# Binder substitutions against a FAS1-like dehydratase domain

The target was a bacterial FAS1-like dehydratase domain-containing protein.

Target sequence: MSDDELKKIIGKPMSKSKVVVERSAVTNFATAVCDPSPVYRDPRAAAEAGLTAIPAPPTFAFVMQSWGNFPEIQPEDVPGGNPMGEVLGPLMAKGGLVLHGEQEFEYHRPVYVGDVLSGEGTVVDAYTKESKGKTMTFVVTETRWKDDRTGEPVVTTRFNVIHRA

Starting binder: MYKRVIFYEFGDFKFILEFREDDDTTYAIITVQDKKGNEYEVKYKYTIDYEKGKARLSPLEDSLDDLPF

A model of the two together, with the target as the first chain:
Amino acid sequence: MSDDELKKIIGKPMSKSKVVVERSAVTNFATAVCDPSPVYRDPRAAAEAGLTAIPAPPTFAFVMQSWGNFPEIQPEDVPGGNPMGEVLGPLMAKGGLVLHGEQEFEYHRPVYVGDVLSGEGTVVDAYTKESKGKTMTFVVTETRWKDDRTGEPVVTTRFNVIHRA
Amino acid sequence: MYKRVIFYEFGDFKFILEFREDDDTTYAIITVQDKKGNEYEVKYKYTIDYEKGKARLSPLEDSLDDLPF
């Protein structure tokens, strides 16, 4: 796939999504990342630490699209296609491996248990690199998560997916 | 207690997250599992800048180079 074809997906919107941040998901994630802090498990401990609710650990946004994305709360189908699938689908059909690349989180406030977040994603970059004779194709997306009730920005995530031939 | 989290799927690939602590360093393992059940681990460094409210997971370069395919 040419660099010109890859650049065509830059700026394209991803599907919109809505997620609910549930207590058990947060507590299970805190356990998975080996953080025993009572603030992730006990609302009284969170209050004593000056927090408004049980907070999610700093990288919880990493998994929240997979936990709490209940089908009945998602927005109606939004025109926008599947720009990541348009690039990576043909590549995966030829074989190779799909890898998780880099992920960044920029917090405007903590994510809290009880939050309902609305996310809008955009492809922000796409490019290739050569490594050890293999072509690696990168697709970089950014999702801006906002408090669904107030519109307040909460966390911006940037994620890249890599196909290695 | 869960230390492995299946967090994402893309096509026929499943992605499994695990965090590990090695002495003074916390790092993440993301295992990609293909449709045949083969697993390939990639190691990630995990950093937090509390003052700037930023966190990052970045692959360790050797982990990407160590893939067997």
């Amino acid at each position: 796939m040419s660099d010109d074809e890859l650049k065509k997906i830059i700026g394209k919107p991803m599907s919109k999504s809505k997620v609910v941040v549930e207590r058990s998901a947060v507590t299970n994630f805190a356990t998975a990342v080996c953080d025993p802090s009572p603030v992730y498990r006990d609302p009284r401990a969170a209050a004593e630490a000056g927090l408004t609710a049980i907070p999610a650990p700093p990288t919880f946004a990493f998994v929240m699209q997979s936990w709490g994305n209940f089908p009945e709360i998602q927005p109606e189908d939004v025109p926008g296609g599947n720009p990541m699938g348009e690039v990576l689908g043909p590549l995966m059909a030829k074989g190779g491996l799909v890898l998780h690349g880099e992920q960044e989180f920029e917090y405007h406030r903590p994510v809290y248990v009880g939050d309902v977040l609305s996310g809008e994603g955009t492809v922000v970059d796409a490019y290739t690199k050569e490594s050890k004779g293999k072509t690696m194709t990168f697709v970089v997306t950014e999702t801006r998560w906002k408090d669904d009730r107030t519109g307040e920005p909460v966390v911006t995530t940037r994620f890249n997916v890599i196909h290695r031939a | 207690m869960y230390k492995r989290v299946i967090f994402y799927e893309f096509g026929d690939f499943k992605f499994i997250l695990e965090f590990r602590e090695d002495d003074d360093t916390t790092y993440a393992i993301i295992t990609v599992q293909d449709k045949k059940g083969n697993e390939y681990e990639v190691k990630y460094k995990y950093t937090i800048d509390y003052e700037k409210g930023k966190a990052r997971l970045s692959p360790l370069e050797d982990s990407l180079d160590d893939l067997p395919f």

All structures and effects on binding described here were computed, and none was measured.

## The strand pairing and the face of the sheet

The first design carried p.Gly53Arg in the binder's fifth strand, where glycine made a backbone hydrogen bond with target Tyr107. It came out level with the starting binder in the prediction and was not kept. Arginine preserved that bond, lay against Tyr107 and hydrogen-bonded to the backbone of target His108, additions that apparently counted for little alone.

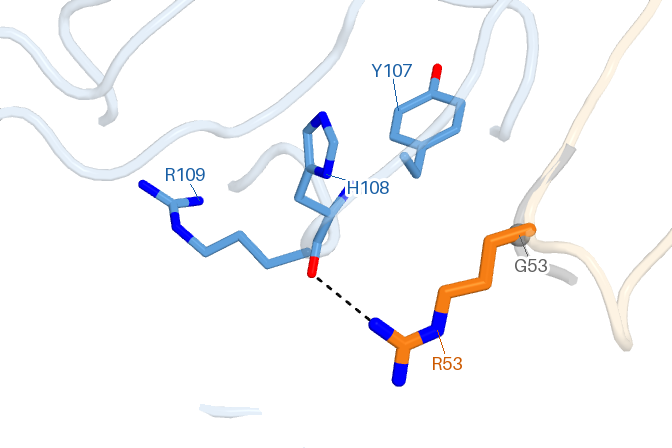
p.Gly53Arg beside target Tyr107, His108 and Arg109, with the old residue gray, the new one orange and the target blue. The close-ups each come from a single predicted structure, whose polar contacts are dashed; the text follows the consensus of the predictions, so the two can differ.

Next came p.Val5Met/p.Phe13Val/p.Tyr44Asn, in strands one, two and four. Val5 had touched target Trp67, Phe13 had covered target Met92, Leu97 and Val98, and Tyr44 had hydrogen-bonded to the target's His100 backbone. Predicted stability hardly moved, so the starting binder stayed. Methionine added target Phe29, Ala32 and Val63, perhaps offsetting the contacts that the two smaller residues gave up.

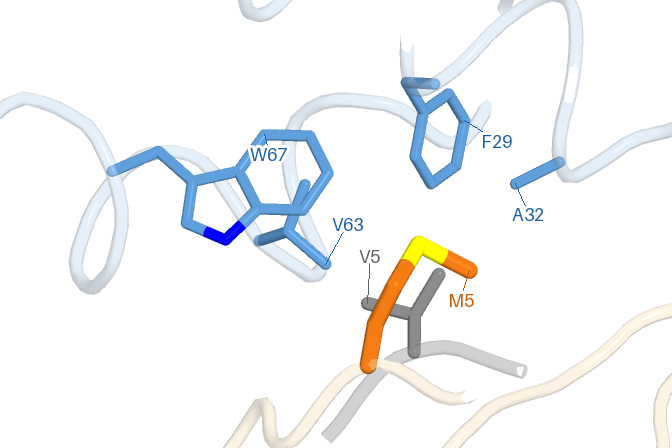
p.Val5Met among target Phe29, Ala32, Val63 and Trp67.

In strand five, p.Arg56Lys replaced an arginine that formed salt bridges with target Glu102 and Glu104. The design tied with the starting binder in the prediction and was set aside. Lysine made both bridges, suggesting that either positive side chain suited this acidic pair.

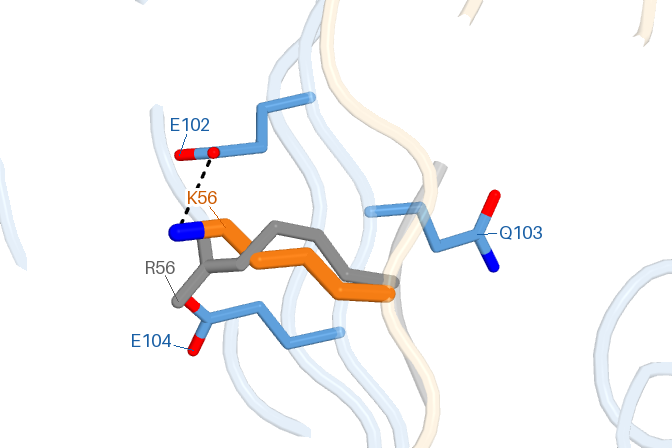
p.Arg56Lys opposite target Glu102, Gln103 and Glu104.

The substitution p.Tyr2Arg altered a loop residue that only grazed target Thr31 and Ala32. No change in stability was predicted, and it was not adopted. Arginine found no lasting partner, and the tyrosine had probably contributed little.

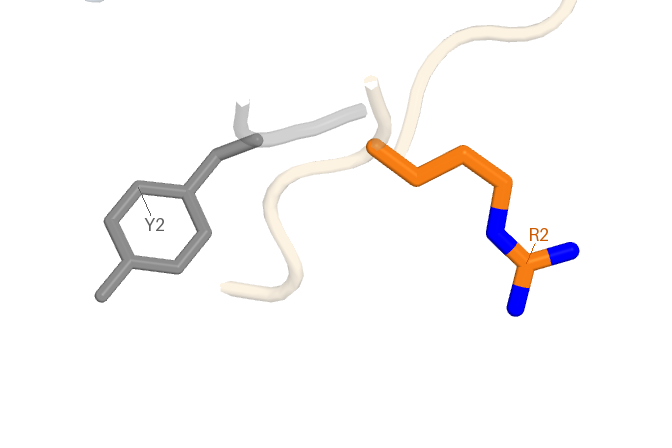
p.Tyr2Arg, with no target residue near enough to draw.

In p.Phe7Leu/p.Ala55Arg, the first-strand phenylalanine had touched target Phe62 and Val63, while the fifth-strand alanine had paired with the backbone of target Phe105. The pair came out neither ahead nor behind in the prediction and was dropped. Leucine retained Phe62 but lost Val63, and arginine kept the pairing while reaching target Pro58 and Tyr107. Gains and losses may have balanced.

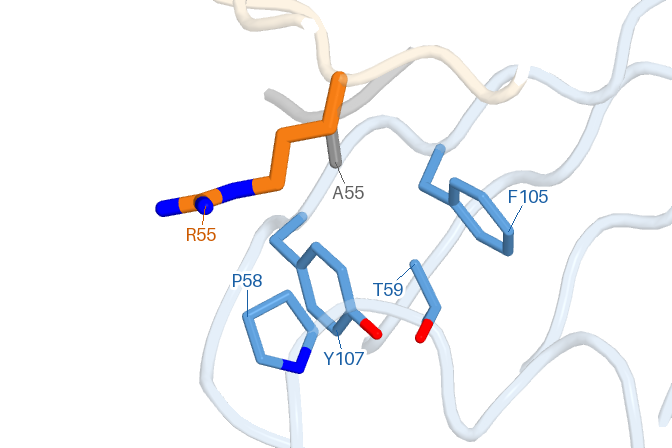
p.Ala55Arg near target Pro58, Thr59, Phe105 and Tyr107.

The design p.Phe7Trp/p.Tyr46Lys changed the same phenylalanine along with a fourth-strand tyrosine resting on target Thr59. Its computed stability matched that of the starting binder, which remained the best design so far. Tryptophan had no persistent target contact, but binder Ile6 now met target Val63 and lysine still reached Thr59. Neighboring residues seemed able to compensate for losing Phe7.

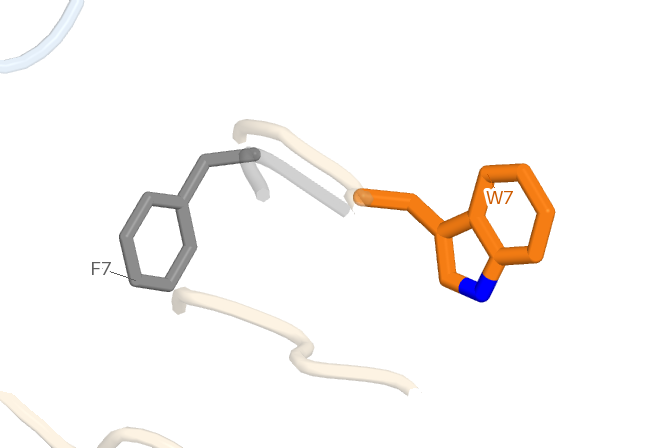
p.Phe7Trp, with the old binder laid onto the new pose and no target residue close enough to draw.

Strands two and four received p.Phe15Asp/p.Leu17Phe/p.Tyr44His. Phe15 had lain across target Val98, Leu99 and His100, Leu17 against target Phe29 and Phe62, and Tyr44 against His100. The prediction showed no real difference, and nothing was carried forward. All three new residues engaged target His100, aspartate and histidine through hydrogen bonds, which possibly made up for lost hydrophobic contact.

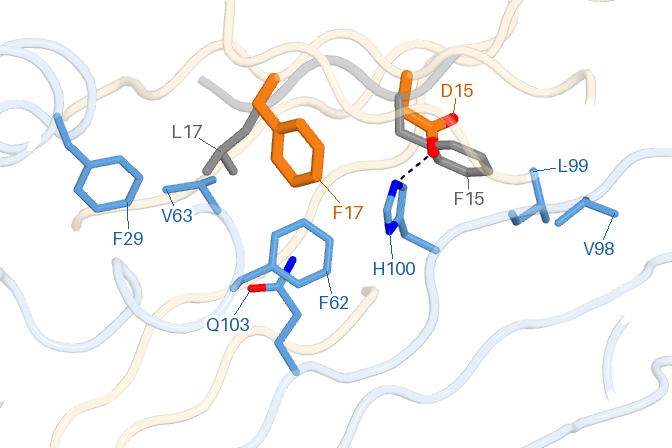
p.Phe15Asp/p.Leu17Phe with target Phe29, Phe62, Val98, Leu99 and His100.

## The binder's helix and tail

In p.Tyr2His/p.Ile48Met/p.Leu64Phe, the peripheral Tyr2 changed together with fourth-strand Ile48, which touched target Pro58, and helical Leu64, which touched target Leu99. This design drew even with the starting binder in the prediction and went no further. Histidine skimmed target Cys34, methionine kept Pro58, and phenylalanine added target Ile162. The two hydrophobic replacements probably did much the same jobs as before.

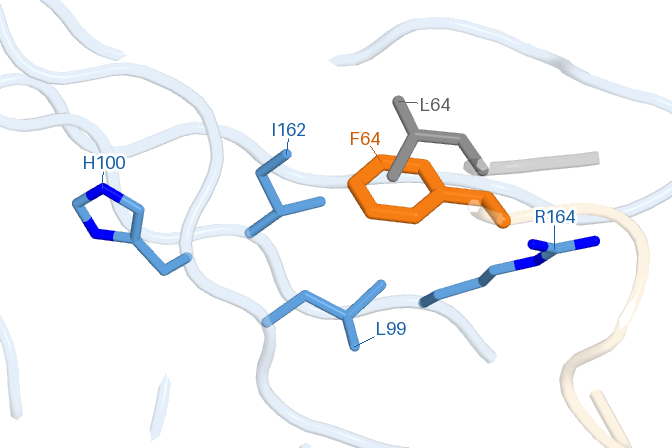
p.Leu64Phe beside target Leu99, His100, Ile162 and Arg164.

The tail substitutions p.Leu67Ala/p.Phe69Gln replaced side chains lying on target Leu99 and Leu97, respectively. The complex was predicted to be about as stable as before, and neither was retained. Alanine still touched Leu99 and made a backbone hydrogen bond to target Arg164, which glutamine only brushed. Large hydrophobic groups therefore seemed dispensable in the tail.

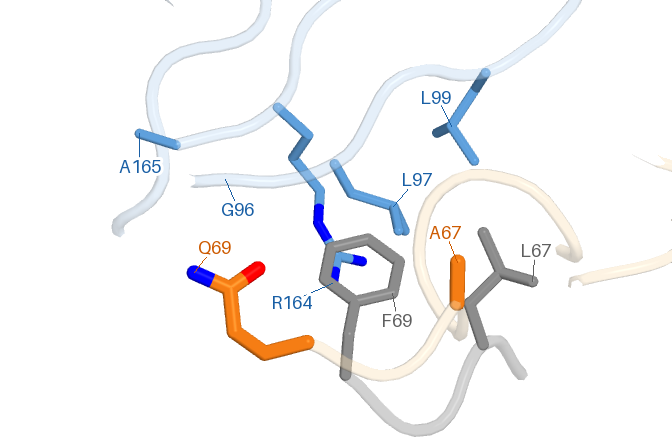
p.Leu67Ala/p.Phe69Gln near target Leu97, Leu99, Arg164 and Ala165.

## Across the sheet and along its edge

The design p.Phe19Asn/p.Leu57Pro changed a second-strand contact with target Val33 and a fifth-strand leucine that touched target Phe62 and paired with the backbone of target Gln103. It was predicted to destabilize the complex greatly and was discarded. No reliable binding arrangement emerged. Proline lacks the amide hydrogen used in strand pairing, and asparagine is a poor partner for valine, so either could have been responsible.

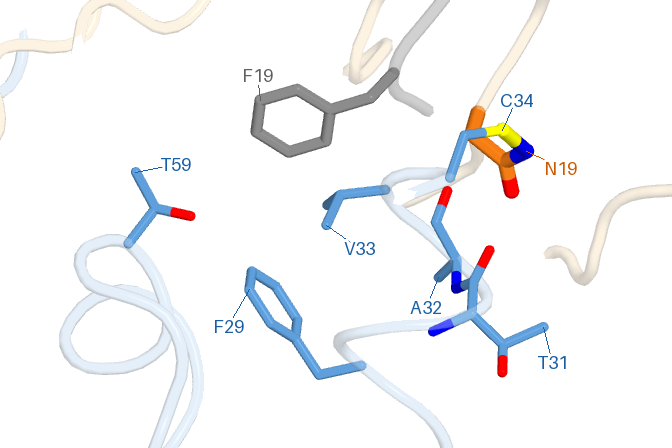
p.Phe19Asn with target Phe29, Ala32, Val33 and Cys34.

With p.Val5Ala/p.Phe13Trp/p.Leu67Met, the affected contacts were Val5 on target Trp67, Phe13 on the patch around target Met92, and Leu67 on target Leu99. The design came out behind the starting binder in the prediction and was rejected. Its placement was too uncertain to read contacts from, though a gap left by alanine or crowding by tryptophan was plausible.

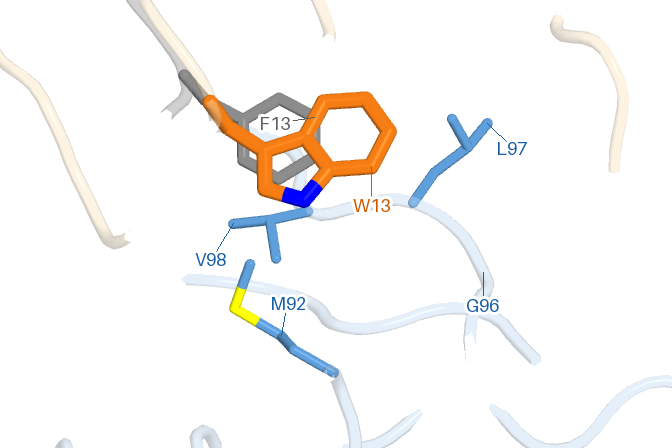
p.Phe13Trp with target Met92, Gly96, Leu97 and Val98.

In and near strand five came p.Tyr50Arg/p.Gly53Arg/p.Ser58Asp. Tyr50 had grazed target Pro58, Gly53 had paired with target Tyr107, and Ser58 had hydrogen-bonded to target Glu102. Together they were predicted to stabilize the complex, and this became the best design so far. Arg50 stayed marginal, Arg53 again engaged target Tyr107 and His108, and binder Asp65 gained a salt bridge with target Lys132. Asp58, however, sat near the like-charged Glu102. Since p.Gly53Arg alone had been neutral, the gain presumably needed at least one companion, but the contacts did not clearly explain it.

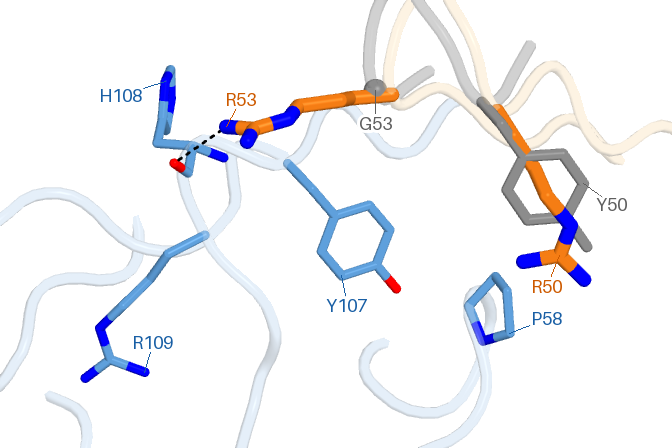
p.Tyr50Arg/p.Gly53Arg beside target Pro58, Tyr107, His108 and Arg109.

On that background, p.Ala55Lys/p.Leu57Lys/p.Phe69Leu replaced residues resting on target Phe105, Phe62 and Leu97, respectively. The prediction put it far behind, and it was abandoned. The binder could not be placed with confidence. Because position 55 had tolerated arginine and position 69 glutamine, the likeliest cause was a charge in the hydrophobic site of Leu57.

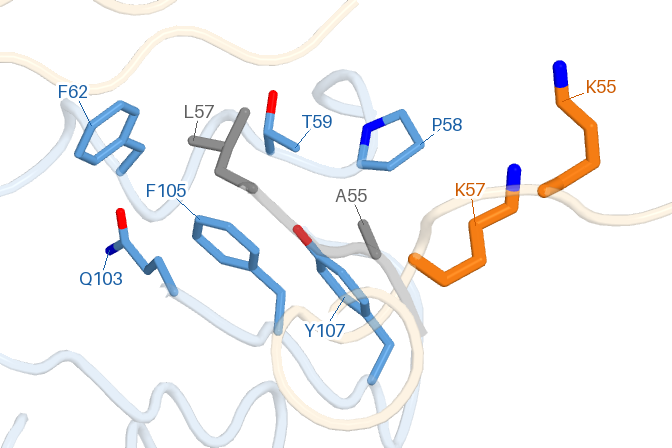
p.Ala55Lys/p.Leu57Lys laid onto the earlier design's pose, near target Pro58, Phe62, Gln103 and Phe105.

The design p.Phe10Val/p.Phe19Ser/p.Pro59His spanned strands one, two and five. Phe10 had nestled against target Met84, Leu88 and Met92, Phe19 against target Ala32 and Val33, and Pro59 against target Gly101 and Glu102. Severe destabilization was predicted, so none was kept. With no dependable structure, the cause stayed open, although this was the second large setback in which Phe19 had become small and polar.

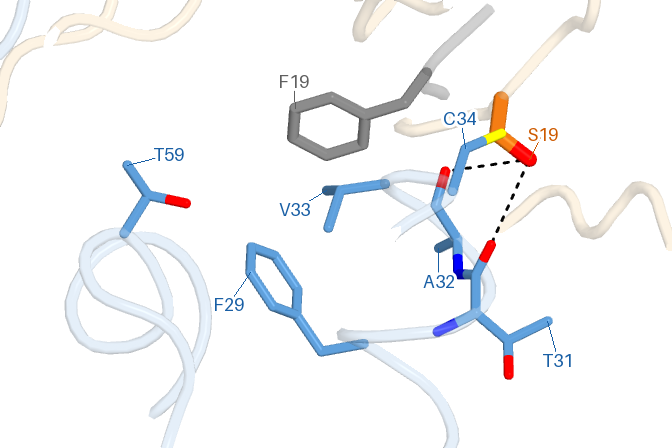
p.Phe19Ser with target Phe29, Ala32, Val33 and Cys34.

The single substitution p.Phe7Ile revisited strand one, where phenylalanine touched target Phe62 and made a backbone hydrogen bond to target Ser66. It came out far ahead in the prediction and joined the best design so far. Isoleucine kept only Phe62, but neighboring binder Tyr8 gained a hydrogen bond to target His100 and contact with target Phe159. Isoleucine branches at its beta carbon, which favors strands, so it may have settled this segment. Leucine and tryptophan lack that branch and had brought no gain in their combinations.

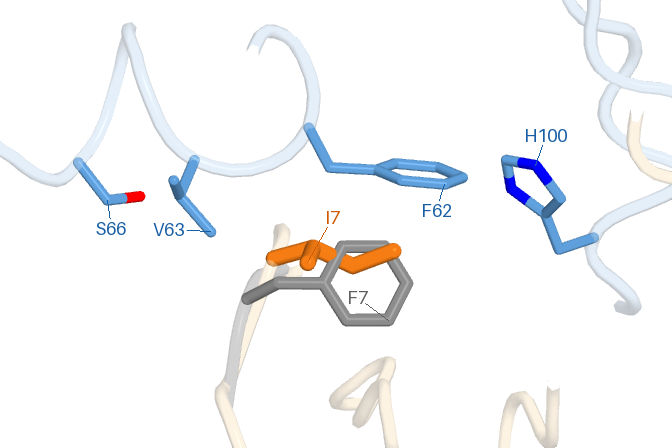
p.Phe7Ile among target Phe62, Val63, Ser66 and His100.

## The chain ends and the fourth strand

The design p.Tyr2Arg/p.Phe69Asn changed both ends, where Tyr2 skimmed target Thr31 and Ala32 and Phe69 lay on target Leu97. The pair was predicted to stabilize the complex further, and both were carried forward. Arginine had no regular partner, and asparagine only brushed target Lys134 and Arg164. However, binder Leu67 took over Leu97, while binder Tyr40 reached target Leu99 and hydrogen-bonded to the target's Val98 backbone. The benefit may have come from this rearrangement.

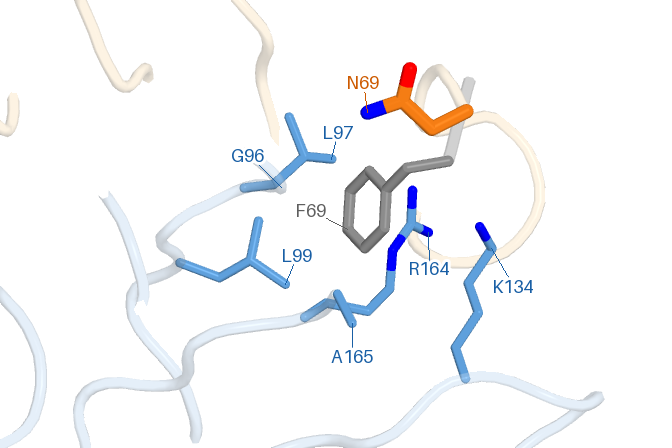
p.Phe69Asn near target Leu97, Leu99, Lys134 and Arg164.

In p.Glu21Lys/p.Val42Leu/p.Tyr46Met, second-strand Glu21 had lightly touched target Cys34, while in strand four Val42 had grazed target Leu99 and Tyr46 had rested on target Thr59. This came out behind the best design so far in the prediction and was dropped. Each new residue sat against its predecessor's partner, but binder Tyr40 lost its hydrogen bond and binder Leu17 lost target Phe29. Those losses may have outweighed the added contacts.

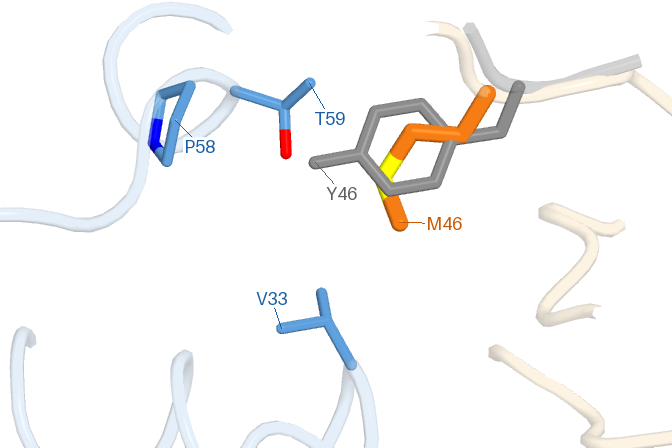
p.Tyr46Met beside target Val33, Pro58 and Thr59.

The design p.Val42Leu/p.Tyr44Phe repeated the substitution near target Leu99 and removed the hydroxyl from the tyrosine bonded to the target's His100 backbone. Predicted stability was essentially unchanged, and neither was adopted. Leucine just reached His100, and phenylalanine stayed against it without the hydrogen bond, which thus appeared optional.

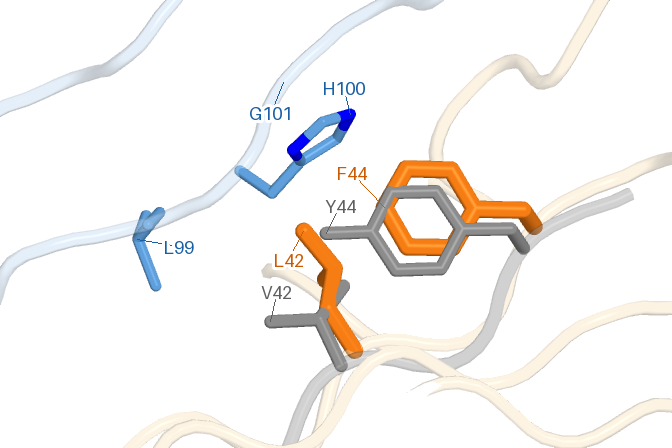
p.Val42Leu/p.Tyr44Phe opposite target Leu99, His100 and Gly101.

In p.Ile16Val/p.Arg20Tyr/p.Tyr46Met, two second-strand residues without lasting target contacts changed along with the tyrosine on target Thr59. The design came out ahead in the prediction, and all three were kept. Methionine touched target Val33 as well as Thr59, Tyr20 grazed target Cys34, and Val16 stayed clear. The binder's first strand also gained contacts with target Phe29, Thr31 and Val63, although Ile7 lost target Phe62. The sheet may have seated better overall, but methionine had also appeared in a losing design and could not take the credit alone.

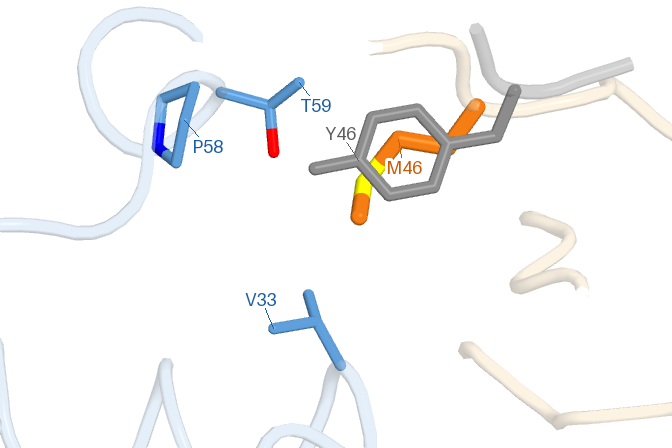
p.Tyr46Met with target Val33, Pro58 and Thr59.

## The interface as a whole

That last design was the best overall, far ahead of the starting binder in the prediction and with a confidently modelled interface. It carried p.Tyr2Arg/p.Phe7Ile/p.Ile16Val/p.Arg20Tyr/p.Tyr46Met/p.Tyr50Arg/p.Gly53Arg/p.Ser58Asp/p.Phe69Asn.

Final binder: MRKRVIIYEFGDFKFVLEFYEDDDTTYAIITVQDKKGNEYEVKYKMTIDREKRKARLDPLEDSLDDLPN

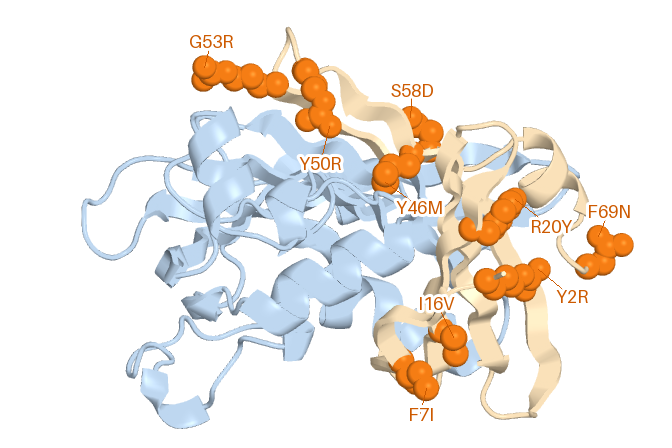
The final complex, with the target pale blue, the binder pale orange and the side chains that differ from the start as orange spheres.

The predictions favored a binder whose positions 53, 55 and 57 paired backbone to backbone with target Tyr107, Phe105 and Gln103, with a positive side chain at 56 facing target Glu102 and Glu104. Hydrophobic binder residues carried much of the rest: Leu57 on target Phe62, Phe19 on target Val33, and Phe10 and Phe13 around target Met92.

The clearest single gain came from beta-branched isoleucine at binder position 7. Arginines at 50 and 53, methionine at 46 and a small polar residue at 69 were favored only within particular combinations, and extra contacts alone often changed nothing. The predictions argued most against proline or lysine at 57 and small polar residues at 19, although each was tested only alongside other substitutions.